Target: DUF4176 domain-containing protein from Bacillota; the chain used here may be one domain of it.

Target sequence, numbered from its first residue: MWNGLLPVGSIVMLEGGNERLMIIGNCIVKEADHSKIFDYAGCLFPTGYKDADHIYMFNREKISRVYCVGYLDDEADGWLDKMEDNLKGLRDGTIKVDL

Starting nanobody, numbered straight along the chain: QVQLVESGGGLVQAGGSLRLSCAASGRTLSIFAVGWFRQAPGKEREIVGAIAPLGDETYYADSVRGRVTISRDYAQNTVYLQMNSLKPEDTAVYYCAAQGGYAGDLELLESDFDYWGQGTQVTVSS

Backbone model:
């Protein structure tokens, strides 16, 4: 289990899964149910983005293996820090989804 | 779009076994969470169990736990519901349903599923 957010471009396997996923987003709120908040959105690796039926939302606790950590620089680190703060606020109710 | 067709329903004696199939066309079914639901006459439709996309993780309702198994056949693009030790209260129309783009928990609500089959009747006689 990885406690910090992985950057976009990281390649992972989920517990119980048989396909690799590439992380393409952080801090995801499910449109149909705003109480469902996820650390990540991913797409299939190596095929990439196809459509909404191929975008998978999941939390860090579900990750069983990290194959590759995406590119990190100071800007990416800052983004990940901000997304951790947003996730905390969304989960404890101090931040509301404004759709 | 994905089209779902259930098959394998019919009349079976109590204590018997039956395997239902959910075949898909249009899309590869393994990219979807697939749920099995049932509706007995005069009752609300209820989940029987589900299988996660991209793998074999499964969930089963307490009323059927230990008596049913959900599995995938990747080569045939099909999900199965194997039912054993059937009881008259298992009599219902059984539906398969699919949800794309979700790898969260498997405690799925009926409203989470986007694509539905037409159903297959299972009748368990005493």
């Amino acid at each position: 289990m990885w406690n910090g957010l992985l950057p976009v471009g990281s390649i992972v396997m989920l517990e119980g899964g048989n396909e690799r996923l590439m992380i393409i987003g952080n801090c995801i709120v499910k449109e149909a149910d705003h109480s469902k908040i996820f650390d990540y959105a991913g797409c299939l690796f190596p095929t990439g983005y196809k459509d909404a039926d191929h975008i998978y939302m999941f939390n860090r606790e579900k990750i069983s293996r990290v194959y590759c950590v995406g590119y990190l620089d100071d800007e990416a680190d800052g983004w990940l820090d901000k997304m951790e703060d947003n996730l905390k606020g969304l989960r404890d109710g101090t931040i509301k989804v404004d759709l | 779009q994905v089209q779902l067709v259930e098959s394998g329903g019919g009349l079976v004696q109590a204590g018997g076994s039956l395997r239902l199939s959910c075949a898909a066309s249009g899309r590869t079914l393994s990219i979807f969470a697939v749920g099995w639901f049932r509706q007995a006459p005069g009752k609300e439709r209820e989940i029987v169990g589900a299988i996660a996309p991209l793998g074999d993780e499964t969930y089963y309702a307490d009323s059927v736990r230990g008596r049913v198994t959900i599995s995938r056949d990747y080569a045939q693009n099909t999900v199965y519901l194997q039912m054993n030790s059937l009881k008259p209260e298992d009599t219902a129309v059984y539906y398969c349903a699919a949800q794309g783009g979700y790898a969260g928990d498997l405690e799925l609500l009926e409203s989470d599923f986007d694509y539905w089959g037409q159903g297959t009747q299972v009748t368990v006689s005493s």

No laboratory binding data stand behind anything below: the structures and the outcomes alike are computed.

## Round 1: R27K + L54I + A103I

Is R27K + L54I + A103I predicted to be harmful or helpful to the complex with the target?

Result: Neither; the prediction is roughly neutral, and the parent stays as it is.

In the parent, Arg27 in CDR1 forms salt bridges with the target's Asp51 and Asp53. Leu54 in CDR2 pairs backbone to backbone with the target's Asn18 and rests against its Glu19, Leu44 and Tyr56. Ala103 in CDR3 also touches Tyr56. The edited complex has no trustworthy model, so its new contacts can't be read. Perhaps little changes because Lys keeps the positive charge and Ile keeps the greasy bulk.

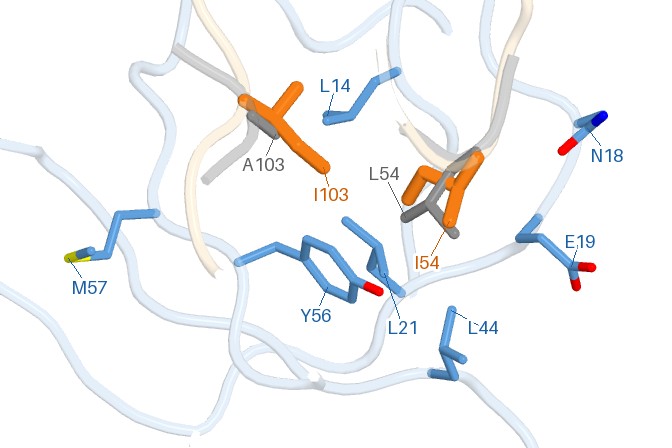
Close-up of L54I + A103I beside the target's Leu14, Asn18, Glu19, Leu21, Leu44, Tyr56 and Met57, with the old side chains gray, the new ones orange and the target's residues blue. These views use one predicted model apiece and draw its polar contacts as dashes; some don't hold up in repeat predictions, and the text doesn't count them.

## Round 2: G55K + Q99A

Predict the consequence of G55K + Q99A for target engagement.

Result: Probably weaker engagement, so the parent is kept.

Gly55, in CDR2, only brushes the target's Gly16, Gly17 and Asn18. Gln99, in CDR3, has an equally slight touch on the target's Lys30. Neither replacement settles into a reliable position in the model. Contacts this faint don't explain the drop, and the pair alone can't say which edit matters.

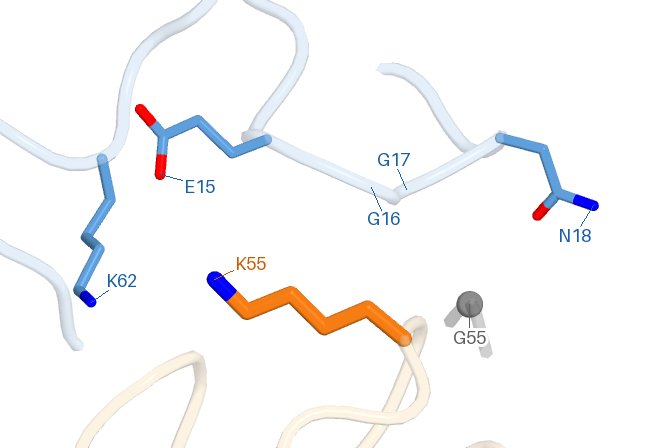
Close-up of G55K beside the target's Glu15, Gly16, Gly17, Asn18 and Lys62.

## Round 3: Q99A

I hope you don't mind my asking, but is Q99A predicted to reduce how well the binder holds onto the target?

Result: No, the predicted hold is unaffected, and the parent stays.

Here one of the previous edits stands alone. Ala99 has no steady contact with the target, while the binder's Arg27 now also lies against the target's Asp53. Gln99 gave little to begin with, which may be why trimming it costs little. By comparison, suspicion for the drop in Round 2 falls on G55K, or on the two edits acting together.

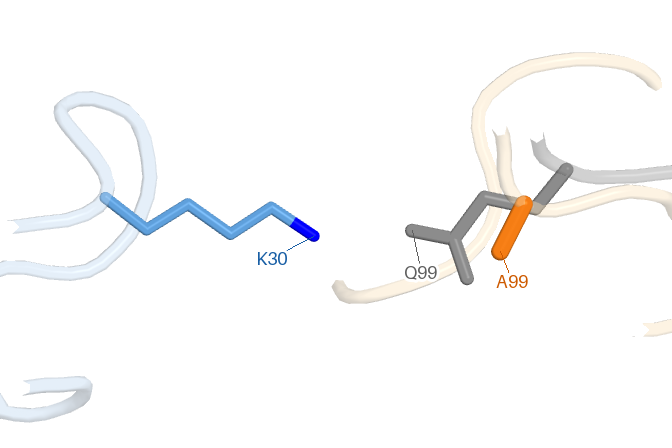
Close-up of Q99A beside the target's Lys30.

## Round 4: G55D + Y102L

Statement: G55D + Y102L would impair predicted recognition of the target. True?

Result: True, recognition is predicted to be impaired, and neither edit is carried forward.

Gly55 is the CDR2 residue that grazes the target's Gly16 to Asn18. Tyr102, in CDR3, rests its bulk against the target's Phe38. After the edits, neither residue can be placed with confidence. One plausible reason is that Leu, though greasy, lacks the aromatic ring that Tyr offers to Phe38, but the effect of Asp55 can't be separated out.

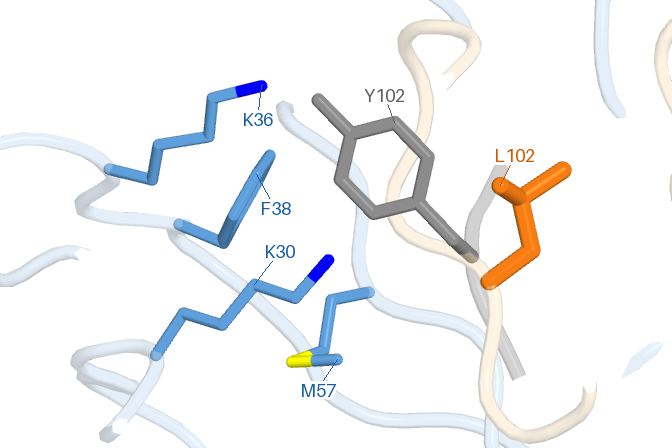
Close-up of Y102L beside the target's Lys30, Lys36, Phe38 and Met57.

## Round 5: G104K + Y115I

Does G104K + Y115I render the binder less effective at binding the target, as predicted?

Result: Yes, less effective by prediction; the parent remains.

Both positions are in CDR3. Gly104 makes only a glancing contact with the target's Met57, whereas Tyr115 hydrogen-bonds to the target's Asp53. The model gives no dependable placement for Lys104 or Ile115. Ile has no polar group in its side chain, so the loss of that hydrogen bond may contribute; Lys104 could equally share the blame.

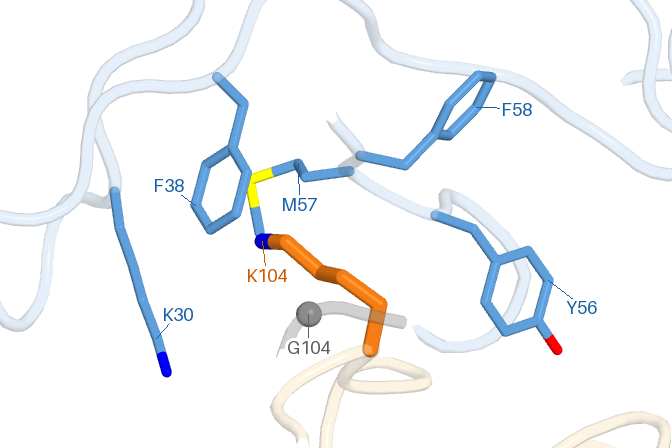
Close-up of G104K, laid onto the earlier design's pose, beside the target's Lys30, Phe38, Tyr56, Met57 and Phe58.

## Round 6: G55L + G100T + Y115F

Is G55L + G100T + Y115F an upgrade over the parent for predicted binding?

Result: No, it's a predicted downgrade, and the parent stands.

Gly55 in CDR2 and Gly100 in CDR3 are both near-bystanders, the first skimming the target's Gly16, Gly17 and Asn18, the second its Asp53. Tyr115 holds its hydrogen bond to Asp53. None of the three new residues has a clear position in the model. Phe keeps the ring of Tyr but not its hydroxyl, so the missing hydrogen bond is again a possible cause, one of three candidates.

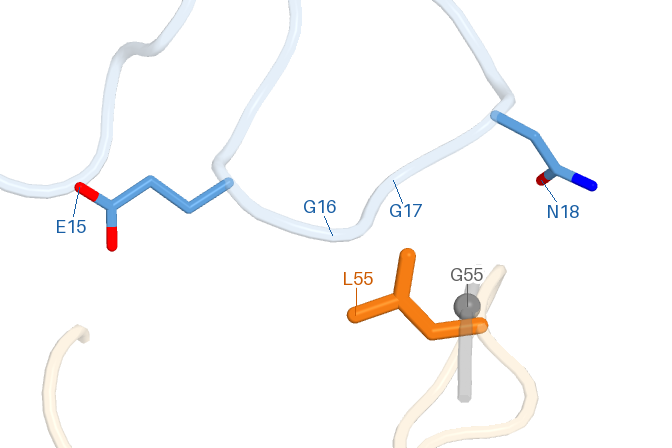
Close-up of G55L beside the target's Glu15, Gly16, Gly17 and Asn18.

## Round 7: G101S

Is G101S predicted to be harmful or helpful to the complex with the target?

Result: Harmful, according to the prediction, so Gly101 stays.

Gly101, in CDR3, pairs backbone to backbone with the target's Asp53. With Ser in its place, the model no longer gives a firm arrangement, so the fate of that pairing is unknown. Ser is small, yet it still adds a side chain where Gly has none, and this spot may have little room for one. Since the edit is made alone, the predicted loss belongs to it.

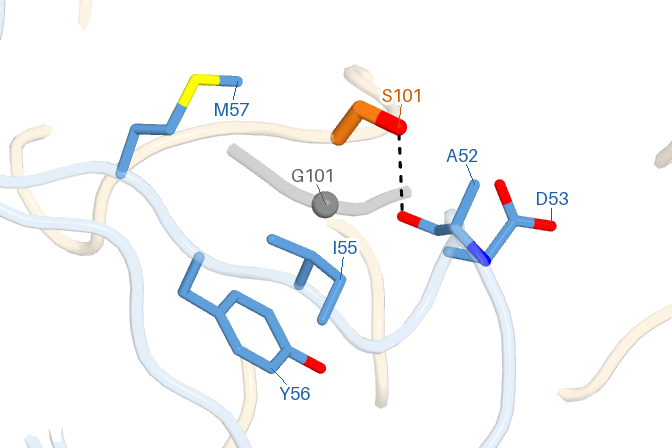
Close-up of G101S beside the target's Ala52, Asp53, Ile55, Tyr56 and Met57.

## Round 8: L54Y + G101R

Predict the consequence of L54Y + G101R for target engagement.

Result: Probably weaker engagement; the parent is unchanged.

Leu54 brings its CDR2 backbone bond to the target's Asn18 and its greasy contact with Glu19, Leu44 and Tyr56. Gly101 brings its CDR3 backbone bond to Asp53. Neither Tyr54 nor Arg101 can be located reliably. Both newcomers are much larger than what they replace, so crowding is a reasonable guess. Round 7 already casts doubt on side chains at 101, but Tyr54 isn't cleared.

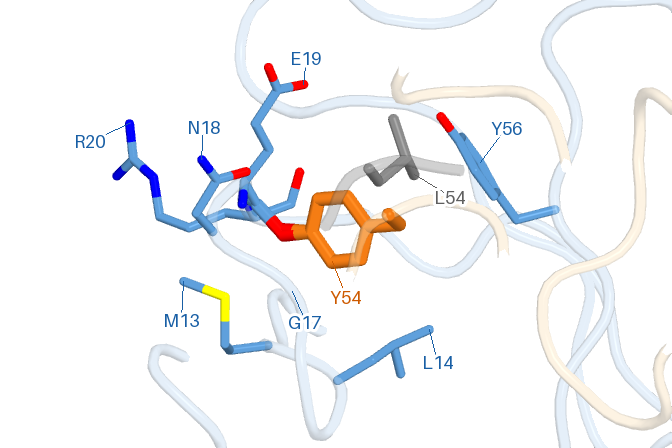
Close-up of L54Y beside the target's Met13, Leu14, Gly17, Asn18, Glu19, Arg20 and Tyr56.

## Round 9: L54A + Y102E

I hope you don't mind my asking, but is L54A + Y102E predicted to reduce how well the binder holds onto the target?

Result: Yes, the predicted hold is reduced, and both edits are dropped.

Leu54 covers the target's Glu19, Leu44 and Tyr56 from CDR2, and Tyr102 covers its Phe38 from CDR3. The model offers no clear view of either replacement. Ala is smaller than Leu, and Glu swaps an aromatic ring for a charge, so both edits probably give up greasy contact. Their separate shares remain unknown.

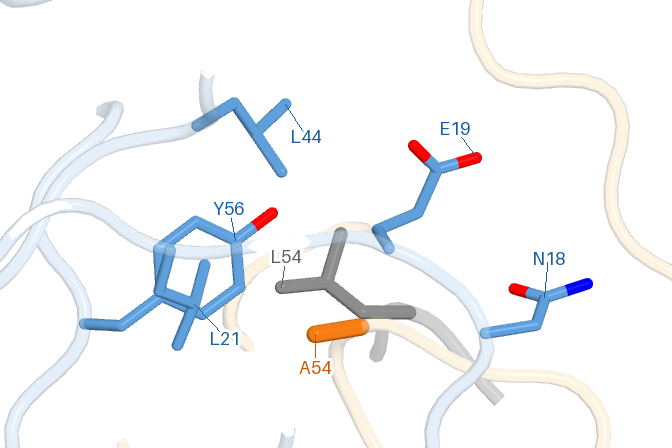
Close-up of L54A beside the target's Asn18, Glu19, Leu21, Leu44 and Tyr56.

## Round 10: F32Y + A103Y

Statement: F32Y + A103Y would impair predicted recognition of the target. True?

Result: Not true; recognition is predicted to improve, and this design becomes the parent.

In CDR1, Phe32 leans on the target's Asp53; Tyr32 still does, and adds a hydrogen bond to it. In CDR3, Ala103 touches only the target's Tyr56, while Tyr103 spreads over Lys30, Phe38 and Met57. The neighboring Tyr102 leaves Phe38, moves to Tyr56 and gains backbone pairings with Ile55 and Met57. The larger aromatic surface at 103 probably helps, though the two edits aren't tested apart.

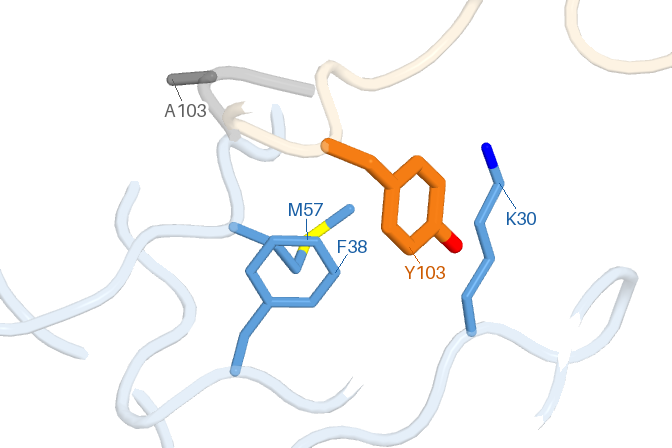
Close-up of A103Y, with the old binder laid onto the new pose, beside the target's Lys30, Phe38 and Met57.

## Round 11: L54V + G55M + D56K

Does L54V + G55M + D56K render the binder less effective at binding the target, as predicted?

Result: No, more effective by prediction; all three edits join the parent.

The three sit side by side in CDR2, and the whole pose shifts. Val54 loses the backbone bond to the target's Asn18 but rests on Glu19, Leu21 and Tyr56. Met55 reaches Leu14 and Lys62, where Gly55 barely made contact. Lys56 pairs by backbone with Glu15 and lies against Gly16. In CDR1, Ser30 gains a hydrogen bond to Glu19, and Ile31 trades His54 for Glu19 and Leu44, while Arg27 loses both salt bridges. Lys may suit the acidic Glu15 better than Asp did, but the credit is shared.

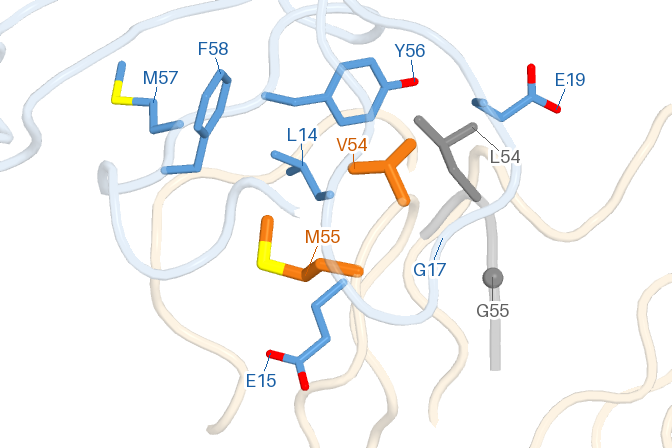
Close-up of L54V + G55M beside the target's Leu14, Glu15, Gly17, Glu19, Tyr56, Met57 and Phe58.

## Round 12: Y102N

Is Y102N an upgrade over the parent for predicted binding?

Result: No, it's a large predicted downgrade, and Tyr102 is retained.

In the current parent, Tyr102 in CDR3 pairs by backbone with the target's Ile55 and Met57 and lays its side chain on Tyr56. With Asn there, the model loses any confident arrangement. Asn is smaller and polar, with no ring to set against Tyr56, which may be why the single edit costs so much.

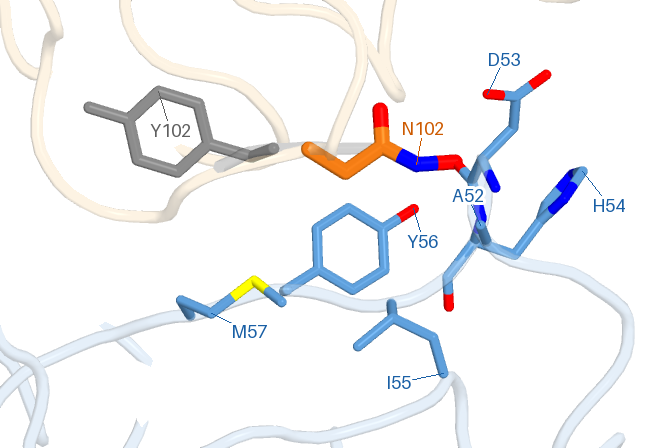
Close-up of Y102N beside the target's Ala52, Asp53, His54, Ile55, Tyr56 and Met57.

## Round 13: Q99R

Is Q99R predicted to be harmful or helpful to the complex with the target?

Result: Helpful, by prediction, and Arg99 enters the parent.

Position 99, at the start of CDR3, has no steady contact with the target in the current parent, and Arg99 makes none either. The contacts therefore don't explain the gain. Because the edit is made alone, the predicted benefit is its own, but the reason stays open.

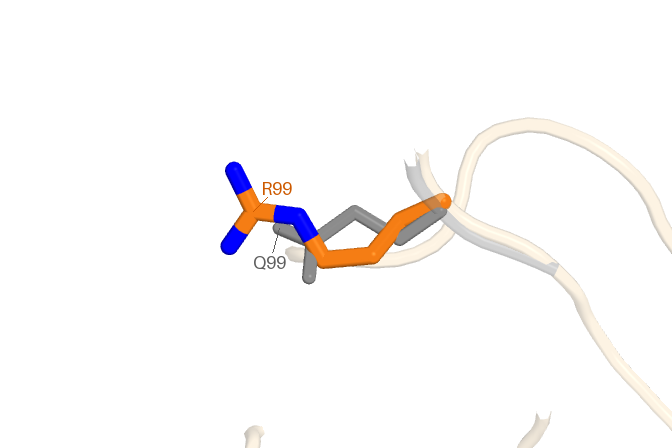
Close-up of Q99R, with no target residue close enough to be drawn.

## Round 14: G101M + Y103F

Predict the consequence of G101M + Y103F for target engagement.

Result: Probably much weaker engagement; the parent is kept.

Both residues are in CDR3. Gly101 still pairs by backbone with the target's Asp53. The side chain of Tyr103 now hydrogen-bonds to the backbone of the target's Ala52 and covers Ile55 and Met57. Neither new residue has a dependable position. Phe can cover greasy neighbors but can't make that hydrogen bond, and Met puts bulk where Gly had none. Either change could drive the loss.

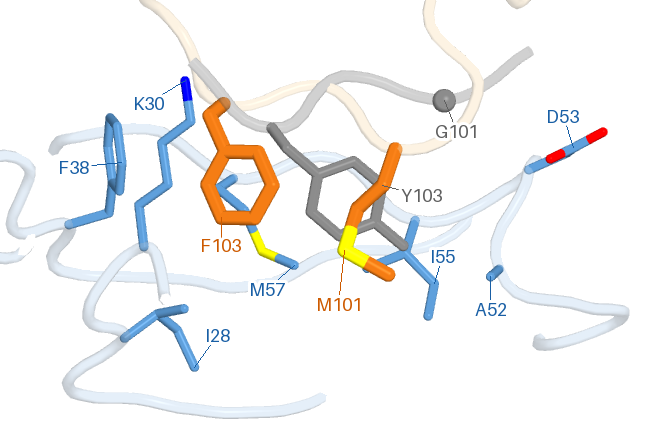
Close-up of Y103F + G101M beside the target's Ile28, Lys30, Phe38, Ala52, Asp53, Ile55 and Met57.

## Round 15: V54L + K56D + Y103A

I hope you don't mind my asking, but is V54L + K56D + Y103A predicted to reduce how well the binder holds onto the target?

Result: Yes, the predicted hold is reduced, and the parent keeps Val54, Lys56 and Tyr103.

This time the new contacts are visible. In CDR2, Leu54 touches the same target residues as Val54: Glu19, Leu21 and Tyr56. Asp56 keeps the backbone bond to Glu15 and gains a salt bridge with Lys62, but sets its negative charge near that of Glu15. In CDR3, Ala103 gives up Ala52, Ile55 and Met57 for Lys30 alone. Ser30 also loses its bond to Glu19. The lost contact at 103 is a likely contributor, not a proven one.

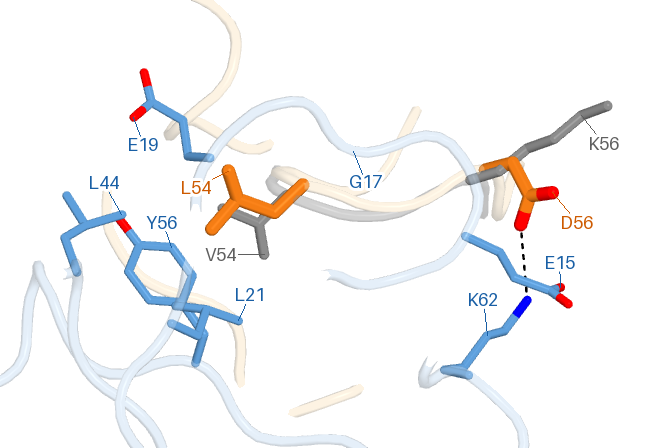
Close-up of V54L + K56D beside the target's Glu15, Gly17, Glu19, Leu21, Leu44, Tyr56 and Lys62.

## Round 16: G100P + G101D + Y102H

Statement: G100P + G101D + Y102H would impair predicted recognition of the target. True?

Result: True, recognition is predicted to be badly impaired, and the parent stands.

These are three neighbors in CDR3. Gly100 only skims the target's Asp53, Gly101 pairs with it by backbone, and Tyr102 holds Ile55 and Met57 by backbone and Tyr56 by its side chain. No replacement can be placed confidently. Asp101 would bring a negative charge close to the target's own Asp53, a plausible source of repulsion, but the three edits can't be told apart.

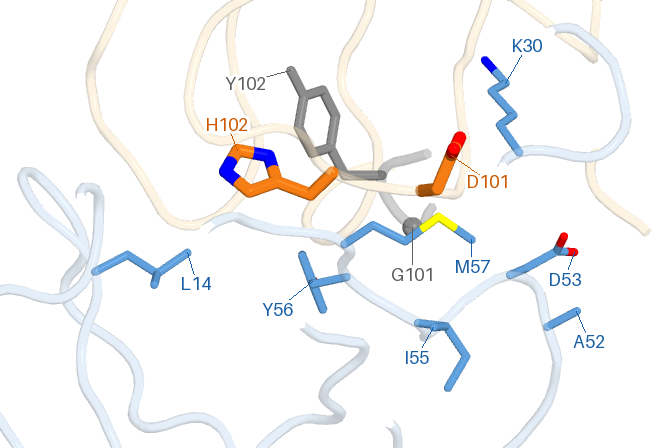
Close-up of Y102H + G101D beside the target's Leu14, Lys30, Ala52, Asp53, Ile55, Tyr56 and Met57.

## What this target wants from a binder

The best design is the parent set in Round 13. It carries F32Y + L54V + G55M + D56K + Q99R + A103Y and is predicted to be far better than the start.

Final design: QVQLVESGGGLVQAGGSLRLSCAASGRTLSIYAVGWFRQAPGKEREIVGAIAPVMKETYYADSVRGRVTISRDYAQNTVYLQMNSLKPEDTAVYYCAARGGYYGDLELLESDFDYWGQGTQVTVSS

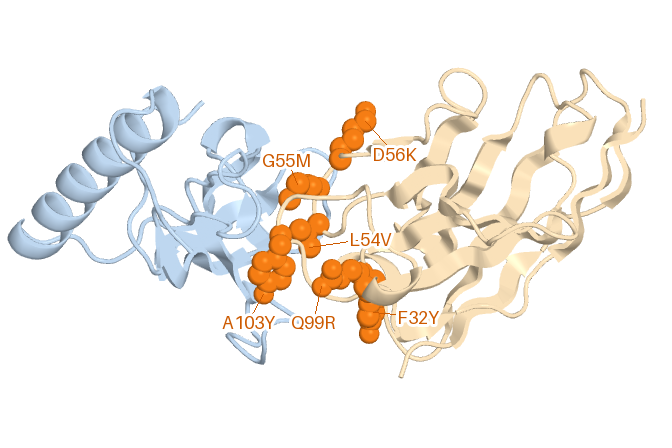
The whole final complex, with the target pale blue, the binder pale orange and the side chains that differ from the start shown as orange spheres.

The predictions favor a CDR3 that runs its backbone along the target's Asp53 to Met57. Position 101 should stay Gly: Ser alone is predicted to hurt, and Arg, Met and Asp all fare badly in company. Position 102 wants Tyr: Asn alone is very costly, and Leu, Glu and His fail alongside other edits. Position 103 appears to want Tyr, whose side chain covers Ile55 and Met57 and bonds to the backbone of Ala52, though no edit there is tested alone.

In CDR2, a mid-sized greasy residue seems to suit position 54, near Glu19, Leu21 and Tyr56. Val sits in the best design, while Ala and Tyr appear only in losing combinations. Position 55 is less settled: Met succeeds in company, but Lys, Asp and Leu don't. Lys at 56 beside Glu15 looks sensible, again without a solo test. Glu57, never edited, forms a salt bridge with Lys62 and is worth keeping.

Arg27's salt bridges seem dispensable, since the prediction improves in the round that loses them. Arg99 helps by prediction for reasons the contacts don't show. What to avoid is side chains at 101, loss of the ring at 102, and more negative charge near Asp53 or Glu15. The binder's Asp114 already sits close to Asp53, and changing it remains untried.